User: The target is the excreted virulence factor EspC from Streptomyces.

Target sequence: MPQPDNPAHTDSQTVAQRIEALYGQPLAELEALADVPESTLLAALTGNHSALAFAERNIAFQLERLRELTSPEREIGRFDAGHILDCARRIAESVATRDAYAKSTGAVLGGLRRTTAPDTQPPAPPVSAAPTAATSRTR

Starting antibody Fv, numbered sequentially along each chain: VH: QVQLQESGAGLVKPSETLSLTCGVAGGSISVDFWSWIRQPPGKGLEWIGEIDSVGLTNYNPSLKSRVTISVDTSKSQFSLKLSSVTAADTAVYYCARANVRWGPFGYFDYWGQGTLVTVSS VL: DIQMTQSPSILSASVGDRVTITCRASQSISYDLAWYQQKPGKAPTLVIYDTSKLQSGVPSRFSGTESGTEFTLTISSLQPDDFATYYCQQAYNLSPTFGQGTKLEIK

The two are predicted to dock like this:
């Protein structure tokens, strides 16, 4: 599993590469195909990738913000305690989100072991599929 | 000093795809976050979506089914495609930068001049 | 979806006046708020970010404050260059949203 502090090894980058390899198309194009109601698997994969990538970026951002808010040079003002608490809460929520989506998406991709030729079509076209409940997990 | 400039067709027929390109000069497209924002004539601003240098996208949920944003770092460009347009998509379209220092929830410190796209038969 | 509501919609004032423009968020947004200035036919320009921080090149007569979910832009002594439309924008979540705008007109 990639380290969260190294962008070249992030879980979301690994997931994106695996999805693109599975379907043979850039992720942005796959996300457009995933918006139809019949594309349950593709919508779940692309939605989980987005949630994972966002959580990773927010952890990094909120850690840097927390450093600024708690700087020794900073005079603690009227709202600063509340902003510090909100920052810490958002870190905790994003860590939980990152871990959940990394685990679930990794398990799904592991179960889809495709050995077909490089130009074969991806598994399950985005038609006739159940709604993608996993993509409804947002901030 | 970063400079952004939109280009593309100013007239699009209903049901077709609106396509715009933003050229970026004076900065590094490989670091920051790049957004499309639109403004219907006489109305307010609506964020369309963003992309970073490695292609991670984040779209306005109300537009997500019709939006594709892409980046070409070798040309210092990013682009917008909005499919199935109607008269409601008539607007001035801006490209904008959010500095990486603000993370994925950016404020837009540089804007292009904007380009009017009219959807009409 | 975080709604940003600005007031007033139109504000008439004279050069030298102190003016305030208000933006209210539909939920807590921490201090993740920006103000933009837009002149007719031009793109918006960033004035204030993180509630109260002035963007480079913005005159010190501009200031921003917060109280709960209410945010205020203040111009302490209006100059001719300040007549424009002002927008607030939240950056708290993945879907940035703007207020509907406040047009600041010469009286």
């Amino acid at each position: 599993m990639p380290q969260p502090d190294n962008p070249a090894h992030t879980d979301s980058q690994t997931v994106a590469q695996r999805i693109e390899a599975l379907y043979g198309q850039p992720l942005a194009e796959l996300e457009a195909l995933a918006d139809v109601p019949e594309s349950t698997l593709l919508a779940a994969l692309t939605g989980n990738h987005s949630a994972l990538a966002f959580a990773e970026r927010n952890i990094a951002f909120q850690l840097e913000r927390l450093r600024e808010l708690t700087s020794p040079e900073r005079e603690i003002g009227r709202f600063d305690a509340g902003h510090i608490l909100d920052c810490a809460r958002r870190i905790a929520e994003s860590v939980a989100t990152r871990d959940a989506y990394a685990k679930s998406t990794g398990a799904v991709l592991g179960g889809l072991r495709r050995t077909t030729a490089p130009d074969t079509q991806p598994p399950a076209p985005p038609v006739s599929a159940a709604p993608t409940a996993a993509t409804s997990r947002t901030r | 000093q970063v400079q952004l400039q939109e280009s593309g067709a100013g007239l699009v027929k209903p049901s077709e795809t609106l396509s715009l390109t933003c050229g970026v000069a004076g900065g590094s497209i490989s670091v920051d976050f790049w957004s499309w924002i639109r403004q219907p004539p006489g109305k307010g601003l609506e964020w369309i979506g963003e992309i970073d240098s490695v292609g991670l996208t984040n779209y306005n949920p109300s537009l997500k089914s019709r939006v594709t944003i892409s980046v070409d770092t070798s040309k210092s460009q990013f682009s917008l495609k909005l499919s199935s347009v109607t008269a409601a998509d008539t607007a001035v379209y801006y490209c904008a930068r959010a500095n990486v220092r603000w993370g994925p929830f950016g404020y837009f410190d540089y804007w292009g001049q904007g380009t009017l796209v009219t959807v009409s038969s | 979806d975080i709604q940003m509501t600005q007031s007033p919609s139109i504000l008439s004032a004279s050069v030298g006046d102190r003016v305030t423009i208000t933006c209210r968020a539909s939920q807590s947004i921490s201090y993740d708020l920006a103000w933009y200035q837009q002149k007719p036919g031009k793109a918006p320009t960033l004035v204030i970010y993180d509630t109260s921080k002035l963007q480079s090149g913005v005159p010190s007569r501009f200031s921003g404050t917060e109280s709960g979910t209410e945010f205020t832009l203040t111009i302490s002594s209006l100059q001719p260059d300040d007549f424009a439309t002002y927008y607030c924008q939240q950056a708290y979540n993945l879907s940035p949203t703007f207020g509907q705008g406040t047009k600041l007109e010469i009286k």

Reply: All structures and outcomes here are computed rather than measured, with each effect drawn from a comparison of predicted interfaces.

User: What do light-chain Ser30→Arg and Leu94→Tyr do?

Reply: This mutant is predicted to bind far more weakly than the start. Light-chain Ser30 grazes target His83 and Asp86, and Leu94 rests against target Phe54. Larger side chains may crowd these sites, but the mutant has no reliable pose to confirm that.

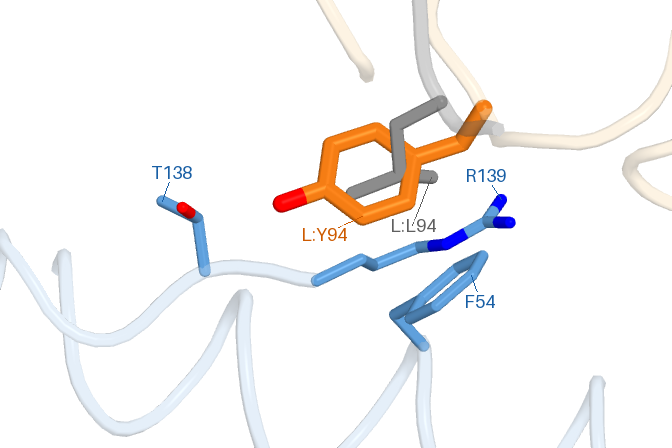
Light-chain Leu94→Tyr is overlaid on the earlier pose, with the old side chain gray, the new one orange, and target Phe54, Thr138 and Arg139 blue. Each close-up shows one of several predicted models, with close polar atoms joined by dashes; a bond that most other predictions lack is treated as absent in the text.

User: What about heavy-chain Tyr59→Arg?

Reply: It is predicted to bind much more tightly and becomes the running best. The tyrosine has no stable target contact, whereas arginine forms a salt bridge with target Asp35. The pose also shifts, bringing heavy-chain Leu56 against target Ser50 and Phe54, so both charge pairing and packing may contribute.

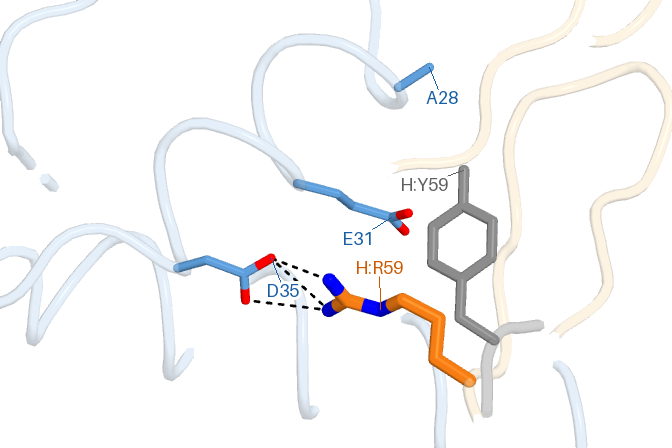
Heavy-chain Tyr59→Arg is shown with target Ala28, Glu31 and Asp35.

User: And heavy-chain Glu50→Gln with Trp102→Leu?

Reply: The pair is predicted to be beneficial, and both join the running best. Heavy-chain position 50 still brushes target Phe54 but loses a faint contact with Arg57, while position 102 skims target Phe61 either way. These small differences do not explain the gain.

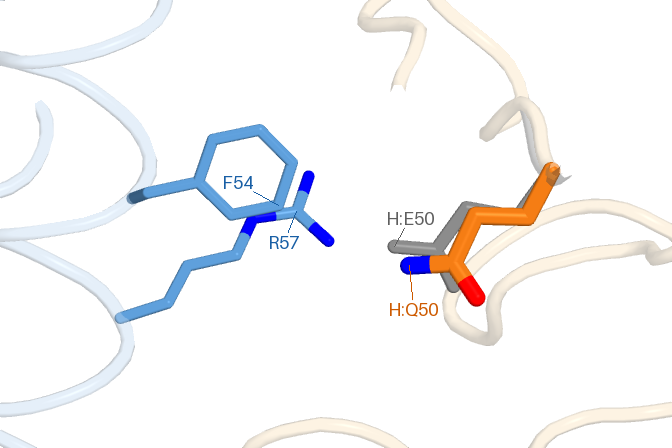
Heavy-chain Glu50→Gln appears with target Phe54 and Arg57.

User: How do light-chain Ser30→Lys and Tyr92→Thr fare?

Reply: They are predicted to be strongly deleterious, leaving no dependable pose. Light-chain Tyr92 hydrogen-bonds to target Arg89 and lies against Arg90, with which it also makes a backbone hydrogen bond. Threonine probably lacks that reach, and lysine may be repelled by those arginines.

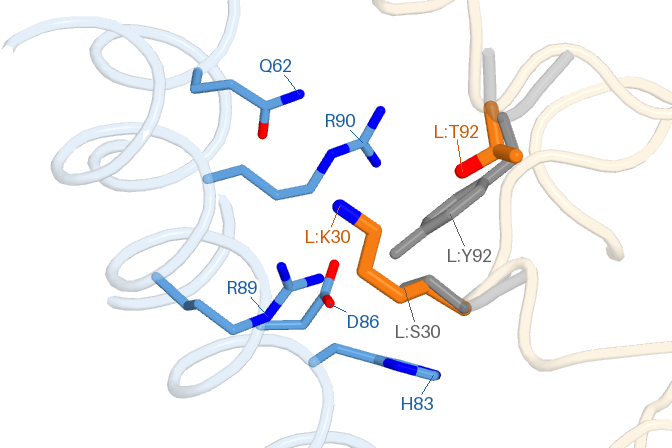
Light-chain Tyr92→Thr and Ser30→Lys are overlaid on the earlier pose with target Gln62, His83, Asp86, Arg89 and Arg90.

User: What happens with heavy-chain Leu56→Met and Arg101→Val?

Reply: The mutant is predicted to bind far more weakly, and its placement is uncertain. Heavy-chain Leu56 nestles against target Ser50, Ala53 and Phe54, and heavy-chain Arg101 meets target Met1. Flexible methionine may fit less snugly, or valine may be too short.

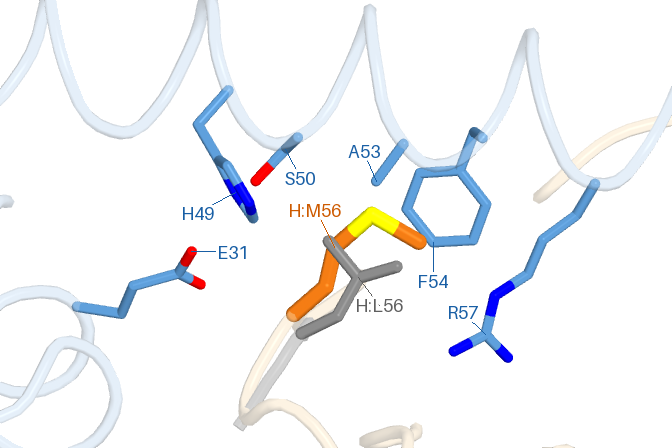
Heavy-chain Leu56→Met is set on the earlier pose with target Glu31, His49, Ser50, Ala53, Phe54 and Arg57.

User: And heavy-chain Phe33→Ser with light-chain Ser30→Asp?

Reply: A strongly deleterious effect is predicted, with no trustworthy pose. Heavy-chain Phe33 presses against target Phe54 and Arg57, and serine probably cannot replace its broad aromatic surface. The light-chain aspartate could also repel target Asp86.

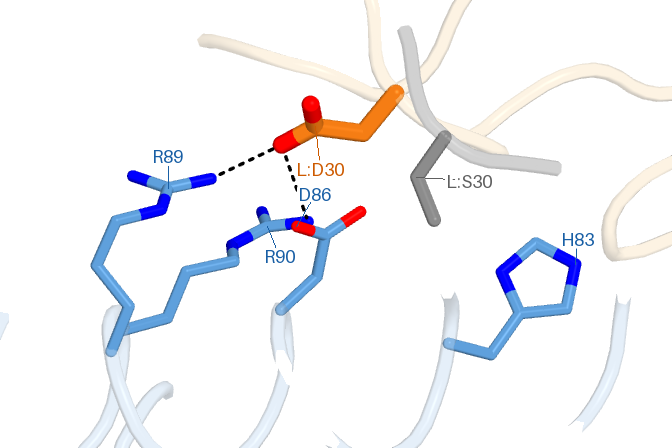
Light-chain Ser30→Asp is shown with target His83, Asp86, Arg89 and Arg90.

User: What about heavy-chain Pro104→Ile with light-chain Asp32→Lys?

Reply: This mutant is predicted to bind much more weakly and cannot be placed reliably. Light-chain Asp32 forms salt bridges with target Arg65 and Arg90, so lysine likely turns attraction into repulsion. Replacing heavy-chain Pro104, which leans on target Phe61, may also reshape its loop.

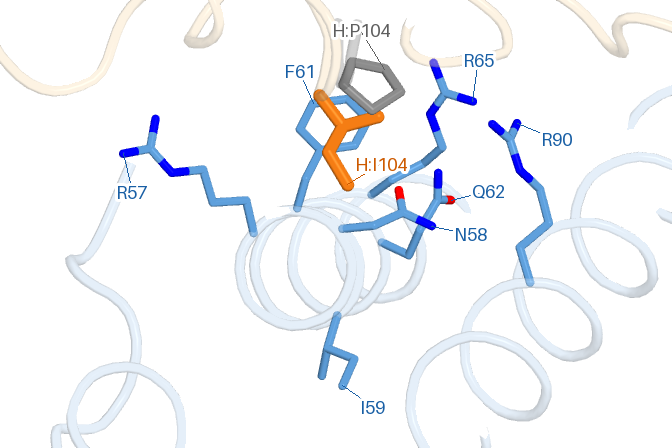
Heavy-chain Pro104→Ile is overlaid on the earlier pose with target Arg57, Asn58, Ile59, Phe61, Gln62, Arg65 and Arg90.

User: What does heavy-chain Val54→Ser do?

Reply: It is predicted to be about neutral, so the running best stands. Valine only grazes target Ala28, and serine makes no lasting contact in a shifted pose. There seems to be little packing to lose here.

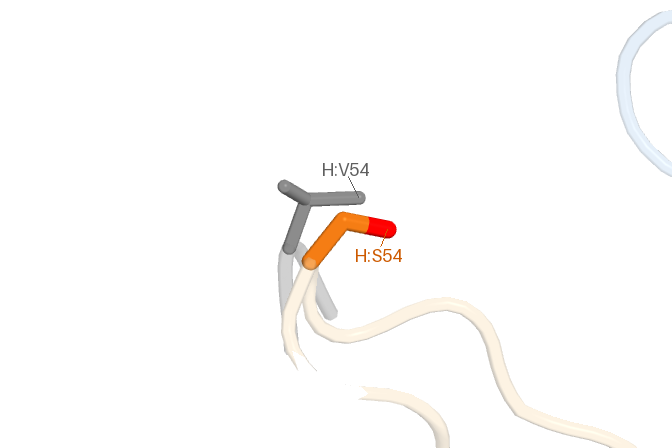
Heavy-chain Val54→Ser is shown, with no target residue near enough to draw.

User: And heavy-chain Leu102→His with light-chain Ser30→Lys?

Reply: Together they are predicted to be highly deleterious, and the pose becomes uncertain. The original contacts are faint, heavy-chain Leu102 with target Phe61 and light-chain Ser30 with target His83 and Asp86, and explain little. Lysine may be too bulky, though the histidine could also be responsible.

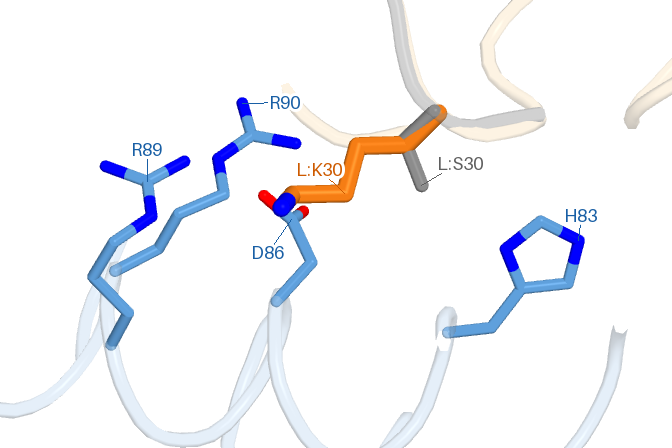
Light-chain Ser30→Lys is set on the earlier pose with target His83, Asp86, Arg89 and Arg90.

User: How about heavy-chain Val54→Ser with Leu102→Trp?

Reply: This mutant is predicted to bind more tightly and becomes the running best. Heavy-chain Ser54 brushes target Arg57 as well as Ala28, and the restored tryptophan, like leucine, skims target Phe61. Heavy-chain Pro104 trades target Phe61 for Phe54, Arg57 and Asn58. Salt bridges are lost from heavy-chain Arg59 to target Asp35 and from light-chain Lys53 to target Glu68.

Since serine alone is about neutral, tryptophan appears to help in its company, perhaps by repositioning the loop that carries the proline.

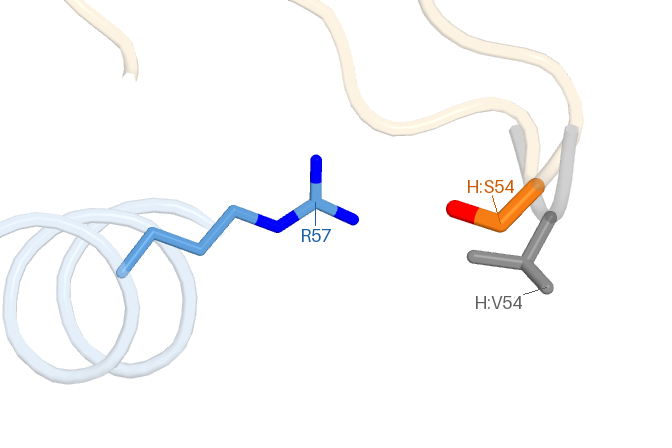
Heavy-chain Val54→Ser appears with target Arg57.

User: What happens with heavy-chain Leu56→Ser?

Reply: The substitution is predicted to be strongly deleterious. Leucine's packing across target Ser50, Ala53, Phe54 and Arg57 gives way to a hydrogen bond with target His49. Heavy-chain Arg59 regains its salt bridge to target Asp35, but these polar gains apparently cannot replace the nonpolar surface.

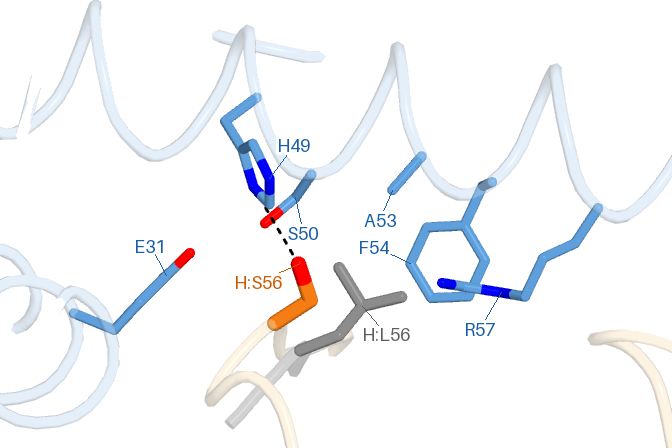
Heavy-chain Leu56→Ser is shown with target Glu31, His49, Ser50, Ala53, Phe54 and Arg57.

User: And heavy-chain Leu56→Val with light-chain Ser30→Gly?

Reply: The mutant is predicted to bind far more weakly, with no dependable pose. Valine may be too short to cover leucine's patch around target Phe54, while glycine may loosen the light-chain loop beside target His83 and Asp86. Their effects cannot be separated.

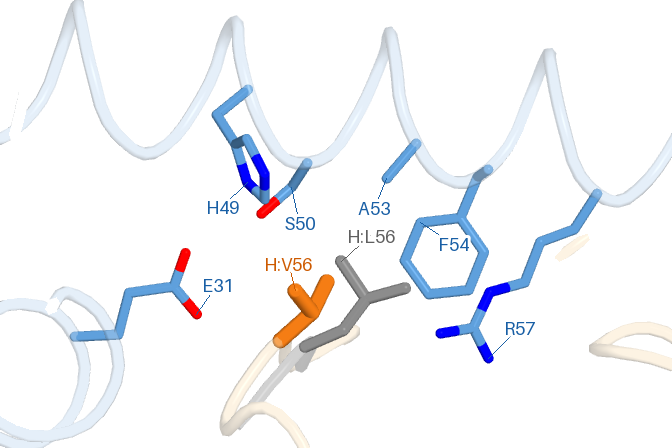
Heavy-chain Leu56→Val is overlaid on the earlier pose with target Glu31, His49, Ser50, Ala53, Phe54 and Arg57.

User: What do heavy-chain Asp52→Gly and Ser54→Val do?

Reply: They are predicted to be highly deleterious, leaving the placement unresolved. Glycine cannot keep the aspartate's salt bridge to target Arg57. That is the likelier cause, since heavy-chain Ser54 makes only glancing contacts, and valine and serine fare alike in the earlier comparison.

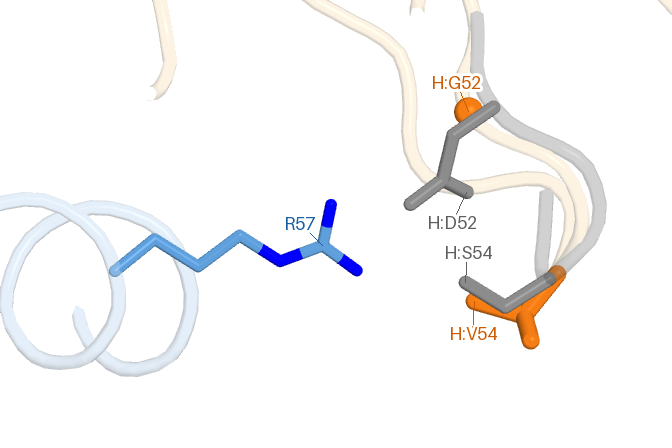
Heavy-chain Ser54→Val and Asp52→Gly are set on the earlier pose with target Arg57.

User: What about heavy-chain Leu56→His with light-chain Asp50→Trp?

Reply: This mutant is predicted to bind much more weakly and lacks a reliable pose. Light-chain Asp50 forms a salt bridge with target Arg65, which bulky, uncharged tryptophan cannot make. Polar histidine may also suit leucine's patch around target Ala53 and Phe54 poorly.

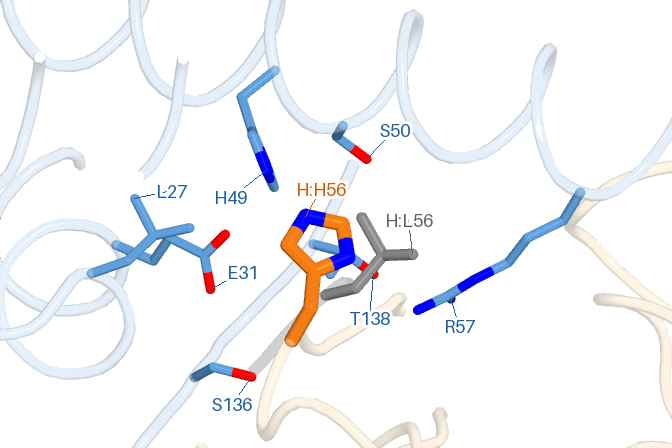
Heavy-chain Leu56→His appears with target Leu27, Glu31, His49, Ser50, Arg57, Ser136 and Thr138.

User: Which design is best overall?

Reply: The one carrying heavy-chain Glu50→Gln, Val54→Ser and Tyr59→Arg. It is predicted to bind far more tightly than the start, with a confidently modelled interface.

Its sequence: VH: QVQLQESGAGLVKPSETLSLTCGVAGGSISVDFWSWIRQPPGKGLEWIGQIDSSGLTNRNPSLKSRVTISVDTSKSQFSLKLSSVTAADTAVYYCARANVRWGPFGYFDYWGQGTLVTVSS VL: DIQMTQSPSILSASVGDRVTITCRASQSISYDLAWYQQKPGKAPTLVIYDTSKLQSGVPSRFSGTESGTEFTLTISSLQPDDFATYYCQQAYNLSPTFGQGTKLEIK

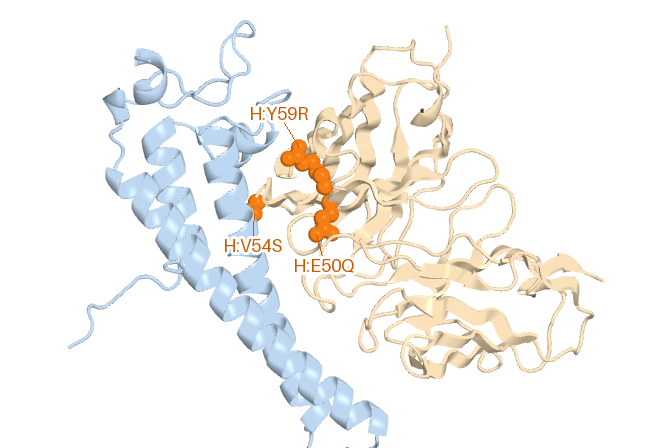
The final complex shows the target in pale blue and the binder in pale orange, with side chains that differ from the start as orange spheres.

User: What does this target want from a binder?

Reply: The predictions favor acidic side chains facing its arginines: heavy-chain Asp52 at target Arg57, light-chain Asp32 at target Arg65 and Arg90, and light-chain Asp50 at target Arg65. They also favor nonpolar packing around target Phe54, most clearly from heavy-chain Leu56, supported by heavy-chain Phe33 and Pro104 and light-chain Leu94. Light-chain Tyr31 and Tyr92 add aromatic packing and hydrogen bonds around target Arg65 and Arg90. Arginine is favored at heavy-chain position 59, although its salt bridge does not persist.

The predictions argue against shrinking heavy-chain Leu56 or making it polar. Removing those acidic partners or replacing light-chain Ser30 also looks unfavorable, though that evidence comes only from paired substitutions.